User: The target is a PAS domain-containing protein from Bacillota, and the binder is an 83-residue minibinder.

Target sequence: MQITKEILYGILDAYVYEIIFVDRNHTVCYMNKTAKQRYGDRVQVGKSLFNCHNKNSKEKIEEFLRRADAGENEMFEILNEKTGEREFFVPVRNSDGDVIGYYERHEVSWTKDTPHIPIYEYWKNKQ

Starting binder: GKLDRELAKIKVLIRQWAAEFNRLNKGNPKATADDLEDYVFERADLHIDSIQKQFTGDELEAMFAFVNAQLEILSKEYEAAHA

Computed backbone of the complex, before any changes:
Amino acid sequence: MQITKEILYGILDAYVYEIIFVDRNHTVCYMNKTAKQRYGDRVQVGKSLFNCHNKNSKEKIEEFLRRADAGENEMFEILNEKTGEREFFVPVRNSDGDVIGYYERHEVSWTKDTPHIPIYEYWKNKQ
Amino acid sequence: GKLDRELAKIKVLIRQWAAEFNRLNKGNPKATADDLEDYVFERADLHIDSIQKQFTGDELEAMFAFVNAQLEILSKEYEAAHA
């Protein structure tokens, strides 16, 4: 079986976290199923990601892109205190290594005290 | 209309959150106008998230634009008060 667009979208839609791909002009180009469910109309394909950010967040994204252009592979964005998730900006590169856009990656910071619950139950409580 | 009423409500909330920040950071020499903006924006973002199903994407965009305009005003006031 060869990899097709249908298979790739299926993999991205099965991913438990949000994936939002944004180009260098800060236009949202793609949202997986999880991202659409979480953000509704607040983030829309074809609109600027900056529409829902303040000045300081825009500056952080621009600094991230400067670092990514210099070769860095991700930049810590923030700890989401409500979810306990660490969030990172991650550059997307073409085969020449040029940054063509970015997305936000999530991970849960596991500690001794972190509850071990199913991820779907975790998301119900974020409402 | 409904959007105009919500924007009026958001303006009141923004002023309340700014006053809260100033009270919590009274005597804190490390607090900056950027900290004030982030404090208020985070709370405005949560508020807009809680009501997002009642409004269209264009209306939500207008709310964020309004919030950012208010934050610019607050930032200038804060800097003037702490010059």
């Amino acid at each position: 079986m060869q990899i097709t667009k249908e298979i790739l979208y299926g993999i991205l839609d099965a991913y438990v976290y949000e994936i939002i791909f944004v180009d260098r002009n800060h236009t949202v180009c793609y949202m997986n199923k999880t991202a659409k469910q979480r953000y509704g109309d607040r983030v829309q394909v074809g609109k600027s990601l900056f529409n829902c950010h303040n000045k300081n967040s825009k500056e952080k994204i621009e600094e991230f892109l400067r670092r990514a252009d210099a070769g860095e592979n991700e930049m810590f964005e923030i700890l989401n205190e409500k979810t306990g998730e660490r969030e990172f900006f991650v550059p997307v590169r073409n085969s020449d290594g040029d940054v063509i856009g970015y997305y936000e990656r999530h991970e849960v910071s596991w500690t001794k005290d972190t509850p071990h619950i199913p991820i779907y139950e975790y998301w119900k409580n974020k409402q | 209309g409904k959007l105009d009423r919500e924007l009026a409500k958001i303006k009141v909330l923004i002023r309340q959150w700014a006053a809260e920040f100033n009270r919590l950071n009274k005597g804190n020499p490390k607090a900056t106008a950027d900290d004030l903006e982030d404090y208020v924006f985070e709370r405005a973002d949560l508020h807009i998230d809680s009501i997002q199903k009642q409004f269209t994407g264009d209306e939500l965009e207008a709310m964020f634009a309004f919030v950012n305009a208010q934050l610019e005003i607050l930032s200038k006031e804060y800097e003037a008060a702490h010059a």

Where do they meet?

Model: Binder helices 2 and 3 lie against a largely polar patch of target helices and loops, which includes Arg42, Lys47 and the stretch from Asn51 to Asn56. All structures and effects on binding here are computed estimates, untested by experiment.

User: Binder Asp49 forms a salt bridge with target Arg42, and binder Phe64 rests against target Arg42 and Cys52. What do Asp49→Ala and Phe64→Tyr do together?

Model: They are predicted to stabilize the complex, and this variant becomes the running best. Ala49 touches Arg42 without a charge pair, while Tyr64 keeps the ring contacts and adds a hydrogen bond to Arg42. The hydroxyl plausibly suits this polar surface, though neither substitution is tested alone.

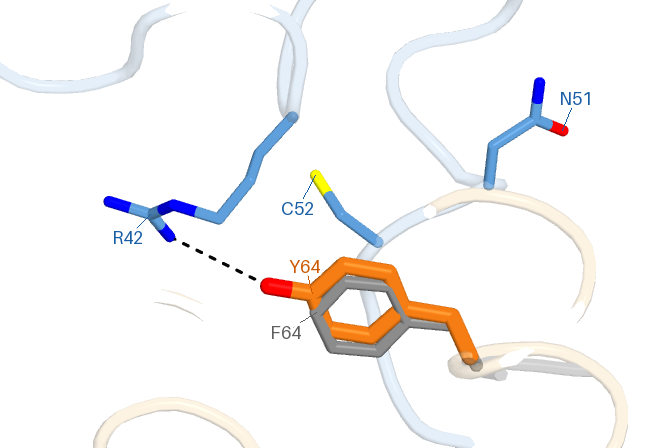
Phe64→Tyr beside target Arg42, Asn51 and Cys52, with the old side chain gray, the new one orange and target residues blue. Dashes in these pictures mark polar contacts in a single prediction; the text follows the consensus of the predictions, so the two can differ.

User: What about Glu61→Asp with Tyr64→Thr? On helix 3, Glu61 pairs with target Lys47 and hydrogen-bonds to Asn51, while Tyr64 meets Arg42 and Cys52.

Model: This variant is less likely to bind, by the model, so the running best stands. Asp61 keeps the same partners, but Thr64 reaches only Cys52, and binder Ala49 and Gln52 also lose touch with Arg42. Poorer packing around that arginine may be the cost.

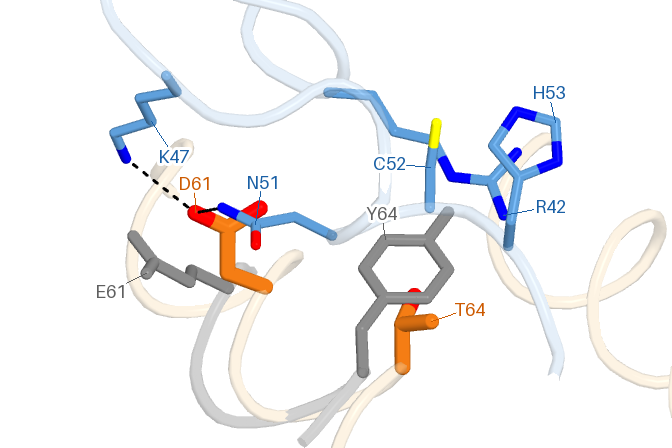
Tyr64→Thr and Glu61→Asp near target Arg42, Lys47, Asn51 and Cys52.

User: On binder helix 2, Glu37 forms a salt bridge with target Lys55. How does Glu37→Asn fare?

Model: It is predicted to stabilize the complex and is carried forward. Asn37 trades the salt bridge for a hydrogen bond to target Asn54, suggesting that a short, neutral amide fits this loop better than a long acid.

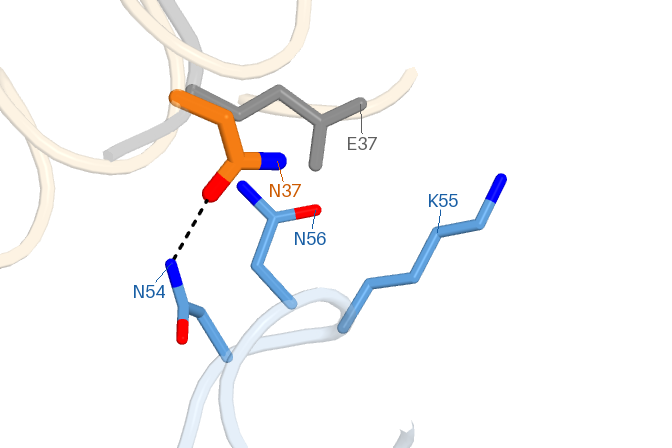
Glu37→Asn with target Asn54, Lys55 and Asn56.

User: And Glu61→Ser with Asn68→Thr? Glu61 engages target Lys47 and Asn51, and Asn68 hydrogen-bonds to the backbone of target His53.

Model: The pair is predicted to destabilize the complex greatly and is dropped. Ser61 only grazes target Gln44 and Asn51, and Thr68 has no lasting partner. Both side chains are probably too short to bridge the gap.

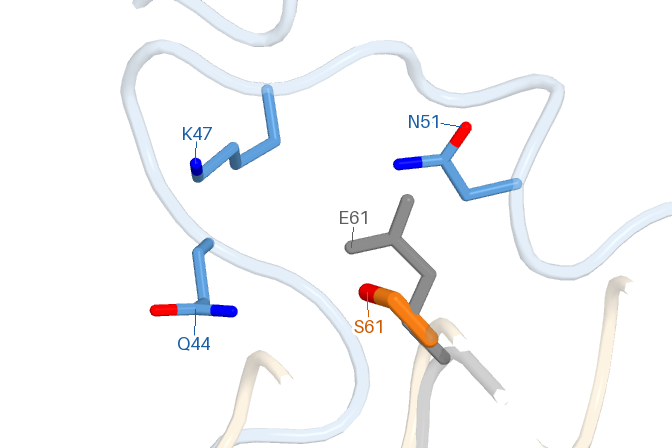
Glu61→Ser near target Gln44, Lys47 and Asn51.

User: What if Tyr64→Glu alone replaces the ring lying against target Arg42 and Cys52?

Model: By the model, binding becomes far less likely, so Tyr64 stays. Glu64 forms a salt bridge with Arg42 and touches target Asn51 and Cys52, but binder Ala49 and Gln52 lose Arg42, and binder Leu60 loses target Asp41. A complementary charge apparently cannot replace the packing that the ring supports.

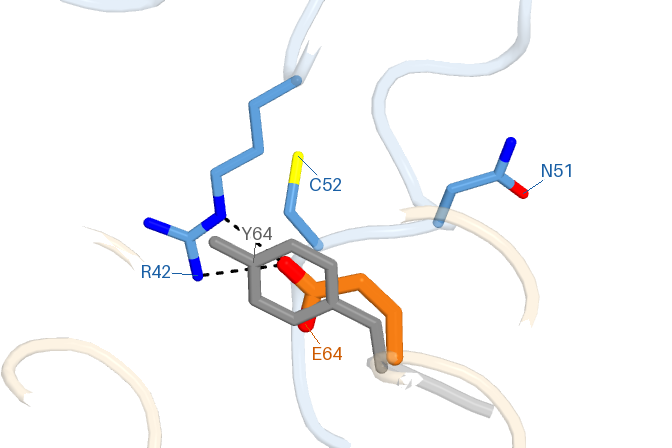
Tyr64→Glu among target Arg42, Asn51 and Cys52.

User: Early in helix 3, Gly57 brushes target Asp41 and Gln44, and Asp58 pairs with target Lys47. What follows from Gly57→Lys and Asp58→Gly?

Model: They are predicted to destabilize the complex and are not kept. Lys57 lies against Asp41 and Gln44, with a backbone hydrogen bond to the latter, and binder Gln52 bonds to the Asp41 backbone. Gly58 loses the salt bridge, and that loss or glycine's weak helix preference may outweigh the gains.

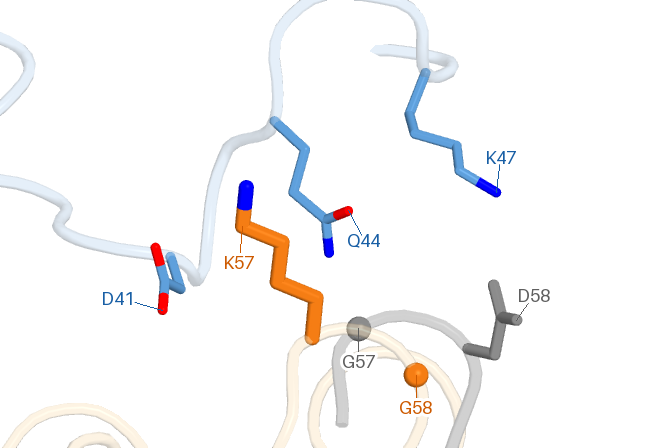
Gly57→Lys and Asp58→Gly with target Asp41, Gln44 and Lys47.

User: Binder Asp34 touches target Asn56 and makes a backbone hydrogen bond to it. How about Asp34→Ile, together with Tyr64→Leu at the contact with target Arg42 and Cys52?

Model: The variant is far less likely to bind, by the model, and is set aside. It cannot be placed reliably on the target, so there are no contacts to explain the result.

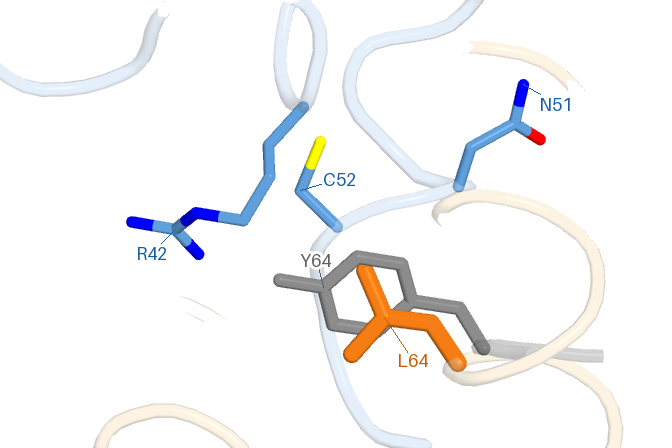
Tyr64→Leu with target Arg42, Asn51 and Cys52.

User: What does Asn68→His do, where the asparagine bonds to the backbone of target His53?

Model: It is predicted to destabilize the complex severely, so Asn68 remains. His68 bonds to the backbone of target Phe50 and Asn51 instead, while binder Asn37 loses its bond to Asn54 and binder Asp58 its bridge to Lys47. The bulkier ring seems to shift the wider interface.

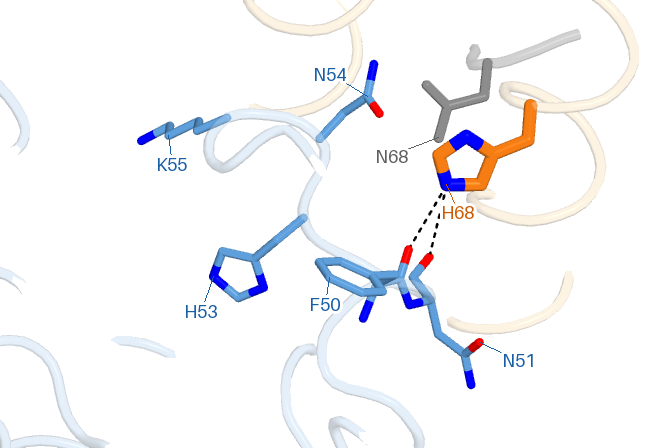
Asn68→His near target Phe50, Asn51, His53 and Asn54.

User: And Asp34→Leu alone, at the contact with target Asn56?

Model: The model makes this variant less likely to bind, and the running best holds. Leu34 still touches Asn56, but the backbone hydrogen bond is gone, which may account for the decline.

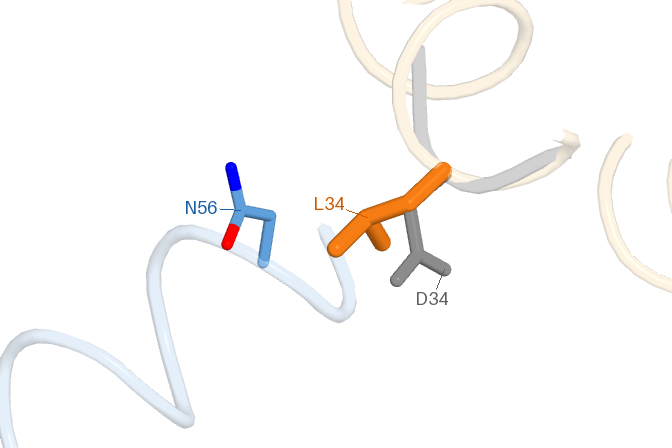
Asp34→Leu beside target Asn56.

User: On helix 2, Asp38 hydrogen-bonds to target Asn54 and Asn56, and Gln52 leans on target Arg42. What about Asp38→Tyr with Gln52→Val?

Model: Binding is predicted to be much less likely, and neither is kept. No dependable arrangement of the complex emerges. A large ring might disrupt the aspartate's hydrogen bonds, but the valine could also contribute.

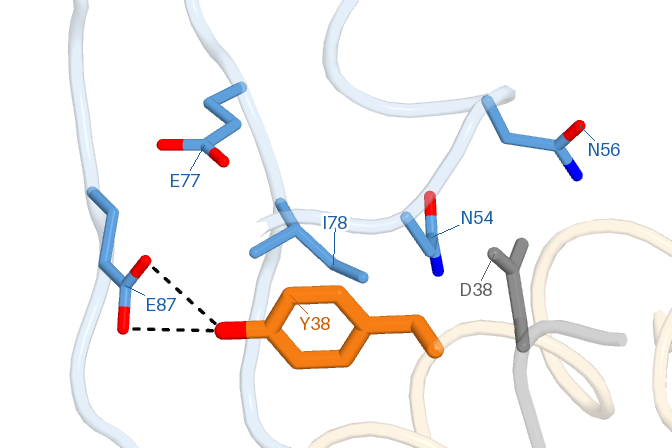
Asp38→Tyr with target Asn54, Asn56, Glu77, Ile78 and Glu87.

User: Asp4, on binder helix 1, has no regular contact with the target. Does Asp4→Glu matter?

Model: Predicted stability is essentially unchanged, and Asp4 stays. Glu4 finds no partner either, as expected of a conservative substitution away from the interface.

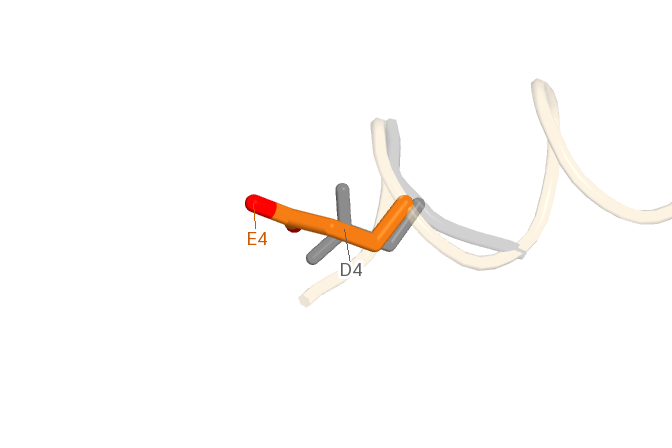
Asp4→Glu, with no target residue close enough to be drawn.

User: Glu61→Arg reverses the charge facing target Lys47 and Asn51. What happens?

Model: The variant is about as likely to bind, by the model, so the running best keeps Glu61. Arg61 hydrogen-bonds to target Gln44 and lies along Asn51 and Lys47, close to the lysine's like charge. Binder Asp58 loses its salt bridge, while binder Phe41 gains contact with target Cys52. Gains and losses may cancel, suggesting that position 61 need not be acidic.

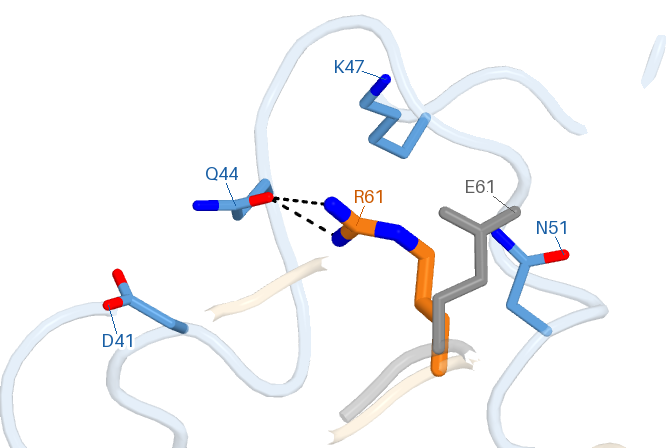
Glu61→Arg among target Asp41, Gln44, Lys47 and Asn51.

User: How do Asp34→Tyr and Ser75→Glu fare? Asp34 meets target Asn56, and Ser75, on helix 3, has no consistent partner.

Model: Together they are predicted to stabilize the complex, and both join the running best. Tyr34 retains the contact and backbone hydrogen bond with Asn56, which binder Asn37 now touches too. Glu75 forms a salt bridge with target Lys55. Either that charge pair or a closer fit around Asn56 could be responsible.

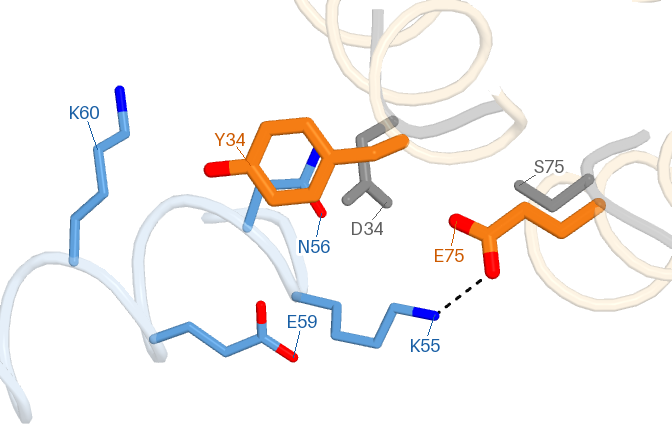
Asp34→Tyr and Ser75→Glu near target Lys55, Asn56, Glu59 and Lys60.

User: Ala49 touches target Arg42, and Glu61 engages target Lys47 and Asn51. What of Ala49→Trp with Glu61→Tyr?

Model: This pair is predicted to destabilize the complex and is left behind. Trp49 reaches target Arg38 and Arg42, while Tyr61 spreads over Arg42, Gln44, Lys47 and Asn51, bonding to the Gln44 backbone. Lys47 loses its salt bridges, but that is tolerated with Arg61, so the contacts do not clearly explain the decline.

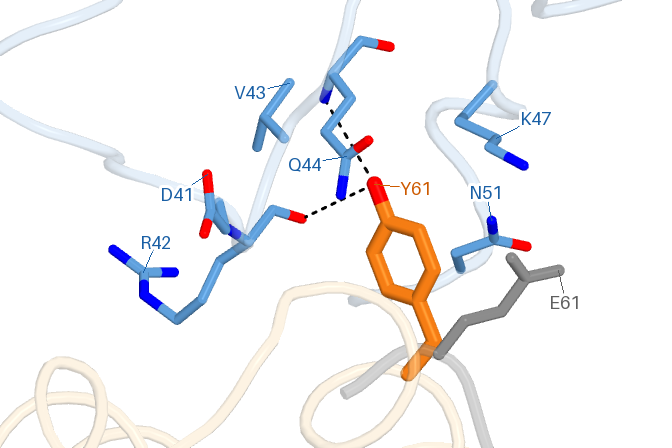
Glu61→Tyr beside target Arg42, Gln44, Lys47 and Asn51.

User: Binder Asn37 and Asp38 both contact target Asn54 and Asn56. What do Asn37→His and Asp38→Thr give?

Model: A variant far less likely to bind, by the model, so both earlier residues stay. Its position on the target is uncertain. The hydrogen bonds here may depend on precise side-chain shape, although the two effects cannot be separated.

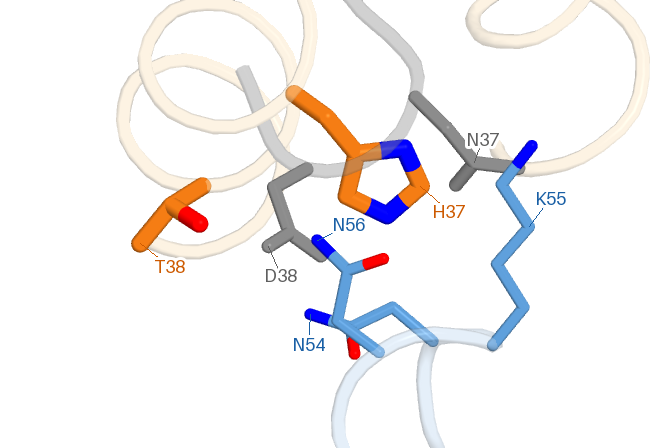
Asn37→His and Asp38→Thr with target Asn54, Lys55 and Asn56.

User: And Asn37→Met with Phe41→Leu? Asn37 bonds to target Asn54, and Phe41, a helical turn away, covers target His53 and Asn54.

Model: Predicted binding becomes much less likely, leaving the running best in place. The model settles on no trustworthy complex. Methionine lacks the amide and leucine the flat ring, and either loss could matter.

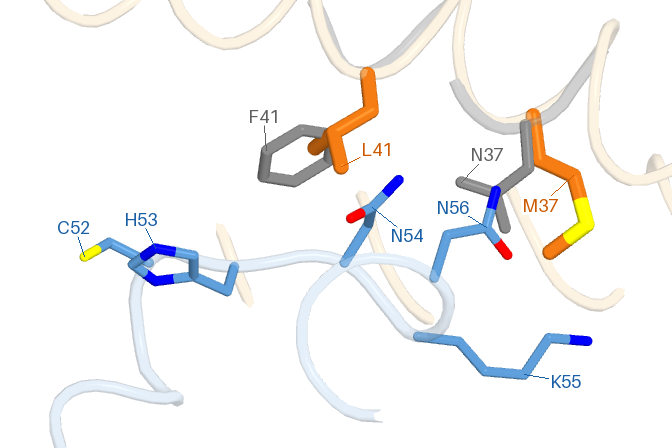
Phe41→Leu and Asn37→Met, laid onto the earlier design's pose, near target Cys52 through Asn56.

User: What about Tyr34→Asn, at the contact with target Asn56, plus Tyr64→Trp, at target Arg42 and Cys52?

Model: They are predicted to destabilize the complex sharply, and both tyrosines remain. Asn34 preserves its Asn56 contacts, though binder Asn37 loses touch with that residue. Trp64 sits against target Asn51 and Cys52 but no longer engages Arg42. That loss is a plausible cause, though position 34 may share the responsibility.

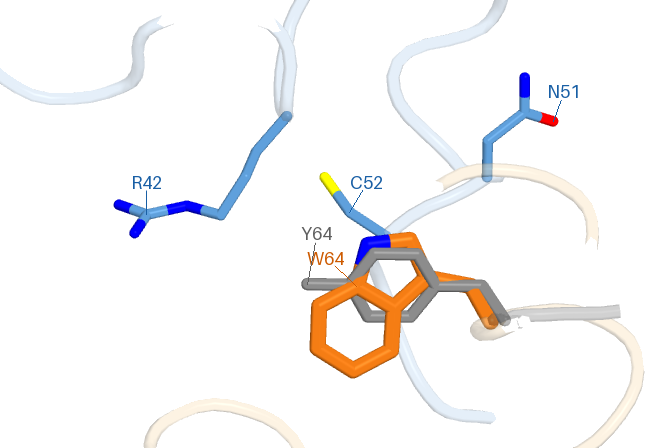
Tyr64→Trp near target Arg42, Asn51 and Cys52.

User: Phe41 covers target His53 and Asn54, and Gly57 skims target Asp41 and Gln44. How does Phe41→Tyr with Gly57→Asn compare?

Model: By the model it is less likely to bind, and it is not adopted. Tyr41 keeps the ring contacts and hydrogen-bonds to the backbone of target Cys52 and His53. Asn57 bonds to target Lys47 and the Asp41 backbone and touches Gln44. These gains do not explain the outcome, though stripping water from polar groups can cost more than new bonds repay.

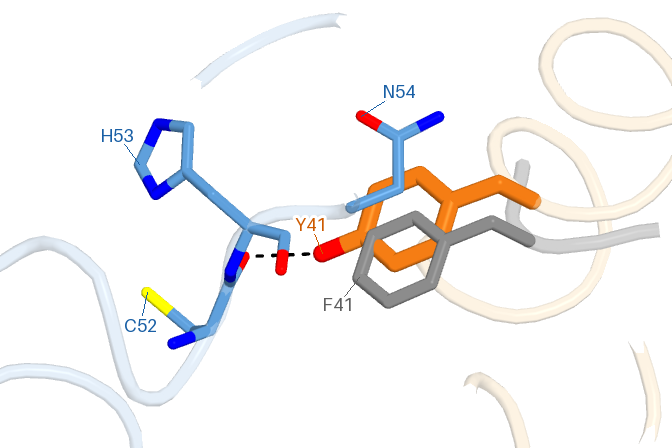
Phe41→Tyr beside target Cys52, His53 and Asn54.

User: What happens with Asn37→Leu and Phe41→Leu, replacing the amide at target Asn54 and Asn56 and the ring at His53 and Asn54?

Model: The variant is predicted to be far less likely to bind and is dropped. It has no reliable placement. Like the Met37 variant, it removes both amide and ring, so their individual importance remains unresolved.

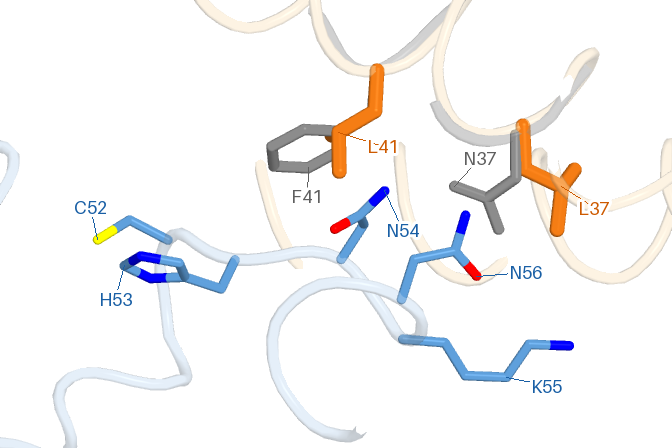
Phe41→Leu and Asn37→Leu, laid onto the earlier design's pose, near target Cys52 through Asn56.

User: Which design is best overall?

Model: The one carrying Asp34→Tyr, Glu37→Asn, Asp49→Ala, Phe64→Tyr and Ser75→Glu. By the model it is far more likely to bind than the start, and its interface is predicted with confidence.

Its sequence: GKLDRELAKIKVLIRQWAAEFNRLNKGNPKATAYDLNDYVFERADLHIASIQKQFTGDELEAMYAFVNAQLEILEKEYEAAHA

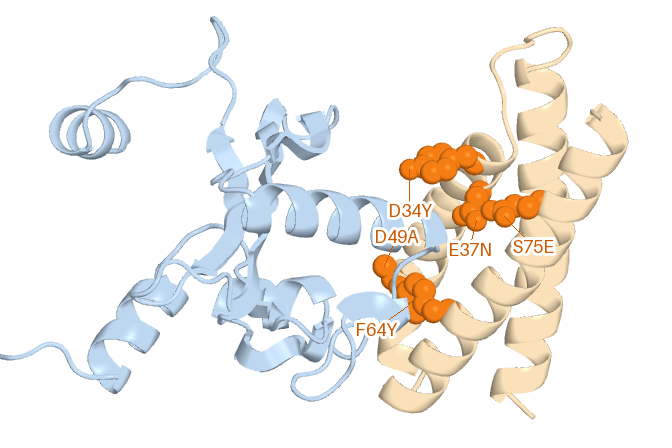
The whole final complex, with the target pale blue, the binder pale orange and side chains that differ from the start as orange spheres.

User: What does this target want from a binder?

Model: The predictions favor surrounding target Arg42 with binder Tyr64, which offers a ring and a hydrogen bond, an acid at 45, and packing from Ile48, Ala49, Gln52 and Leu60. Along target His53 to Asn56, they favor short polar side chains at binder Asn37, Asp38 and Asn68, beside the ring of Phe41 and a residue at 34, such as tyrosine, that preserves the backbone hydrogen bond. Binder Glu75 pairs with target Lys55, and Asp58 and Glu61 with target Lys47, although 61 also tolerates arginine.

Single substitutions argue against glutamate at 64, histidine at 68 and leucine at 34. Paired ones warn, less specifically, against smaller or bulkier residues at 64, shortening 61 alongside threonine at 68, and replacing Asn37, Asp38 or Phe41. Extra contacts alone do not ensure better predicted binding.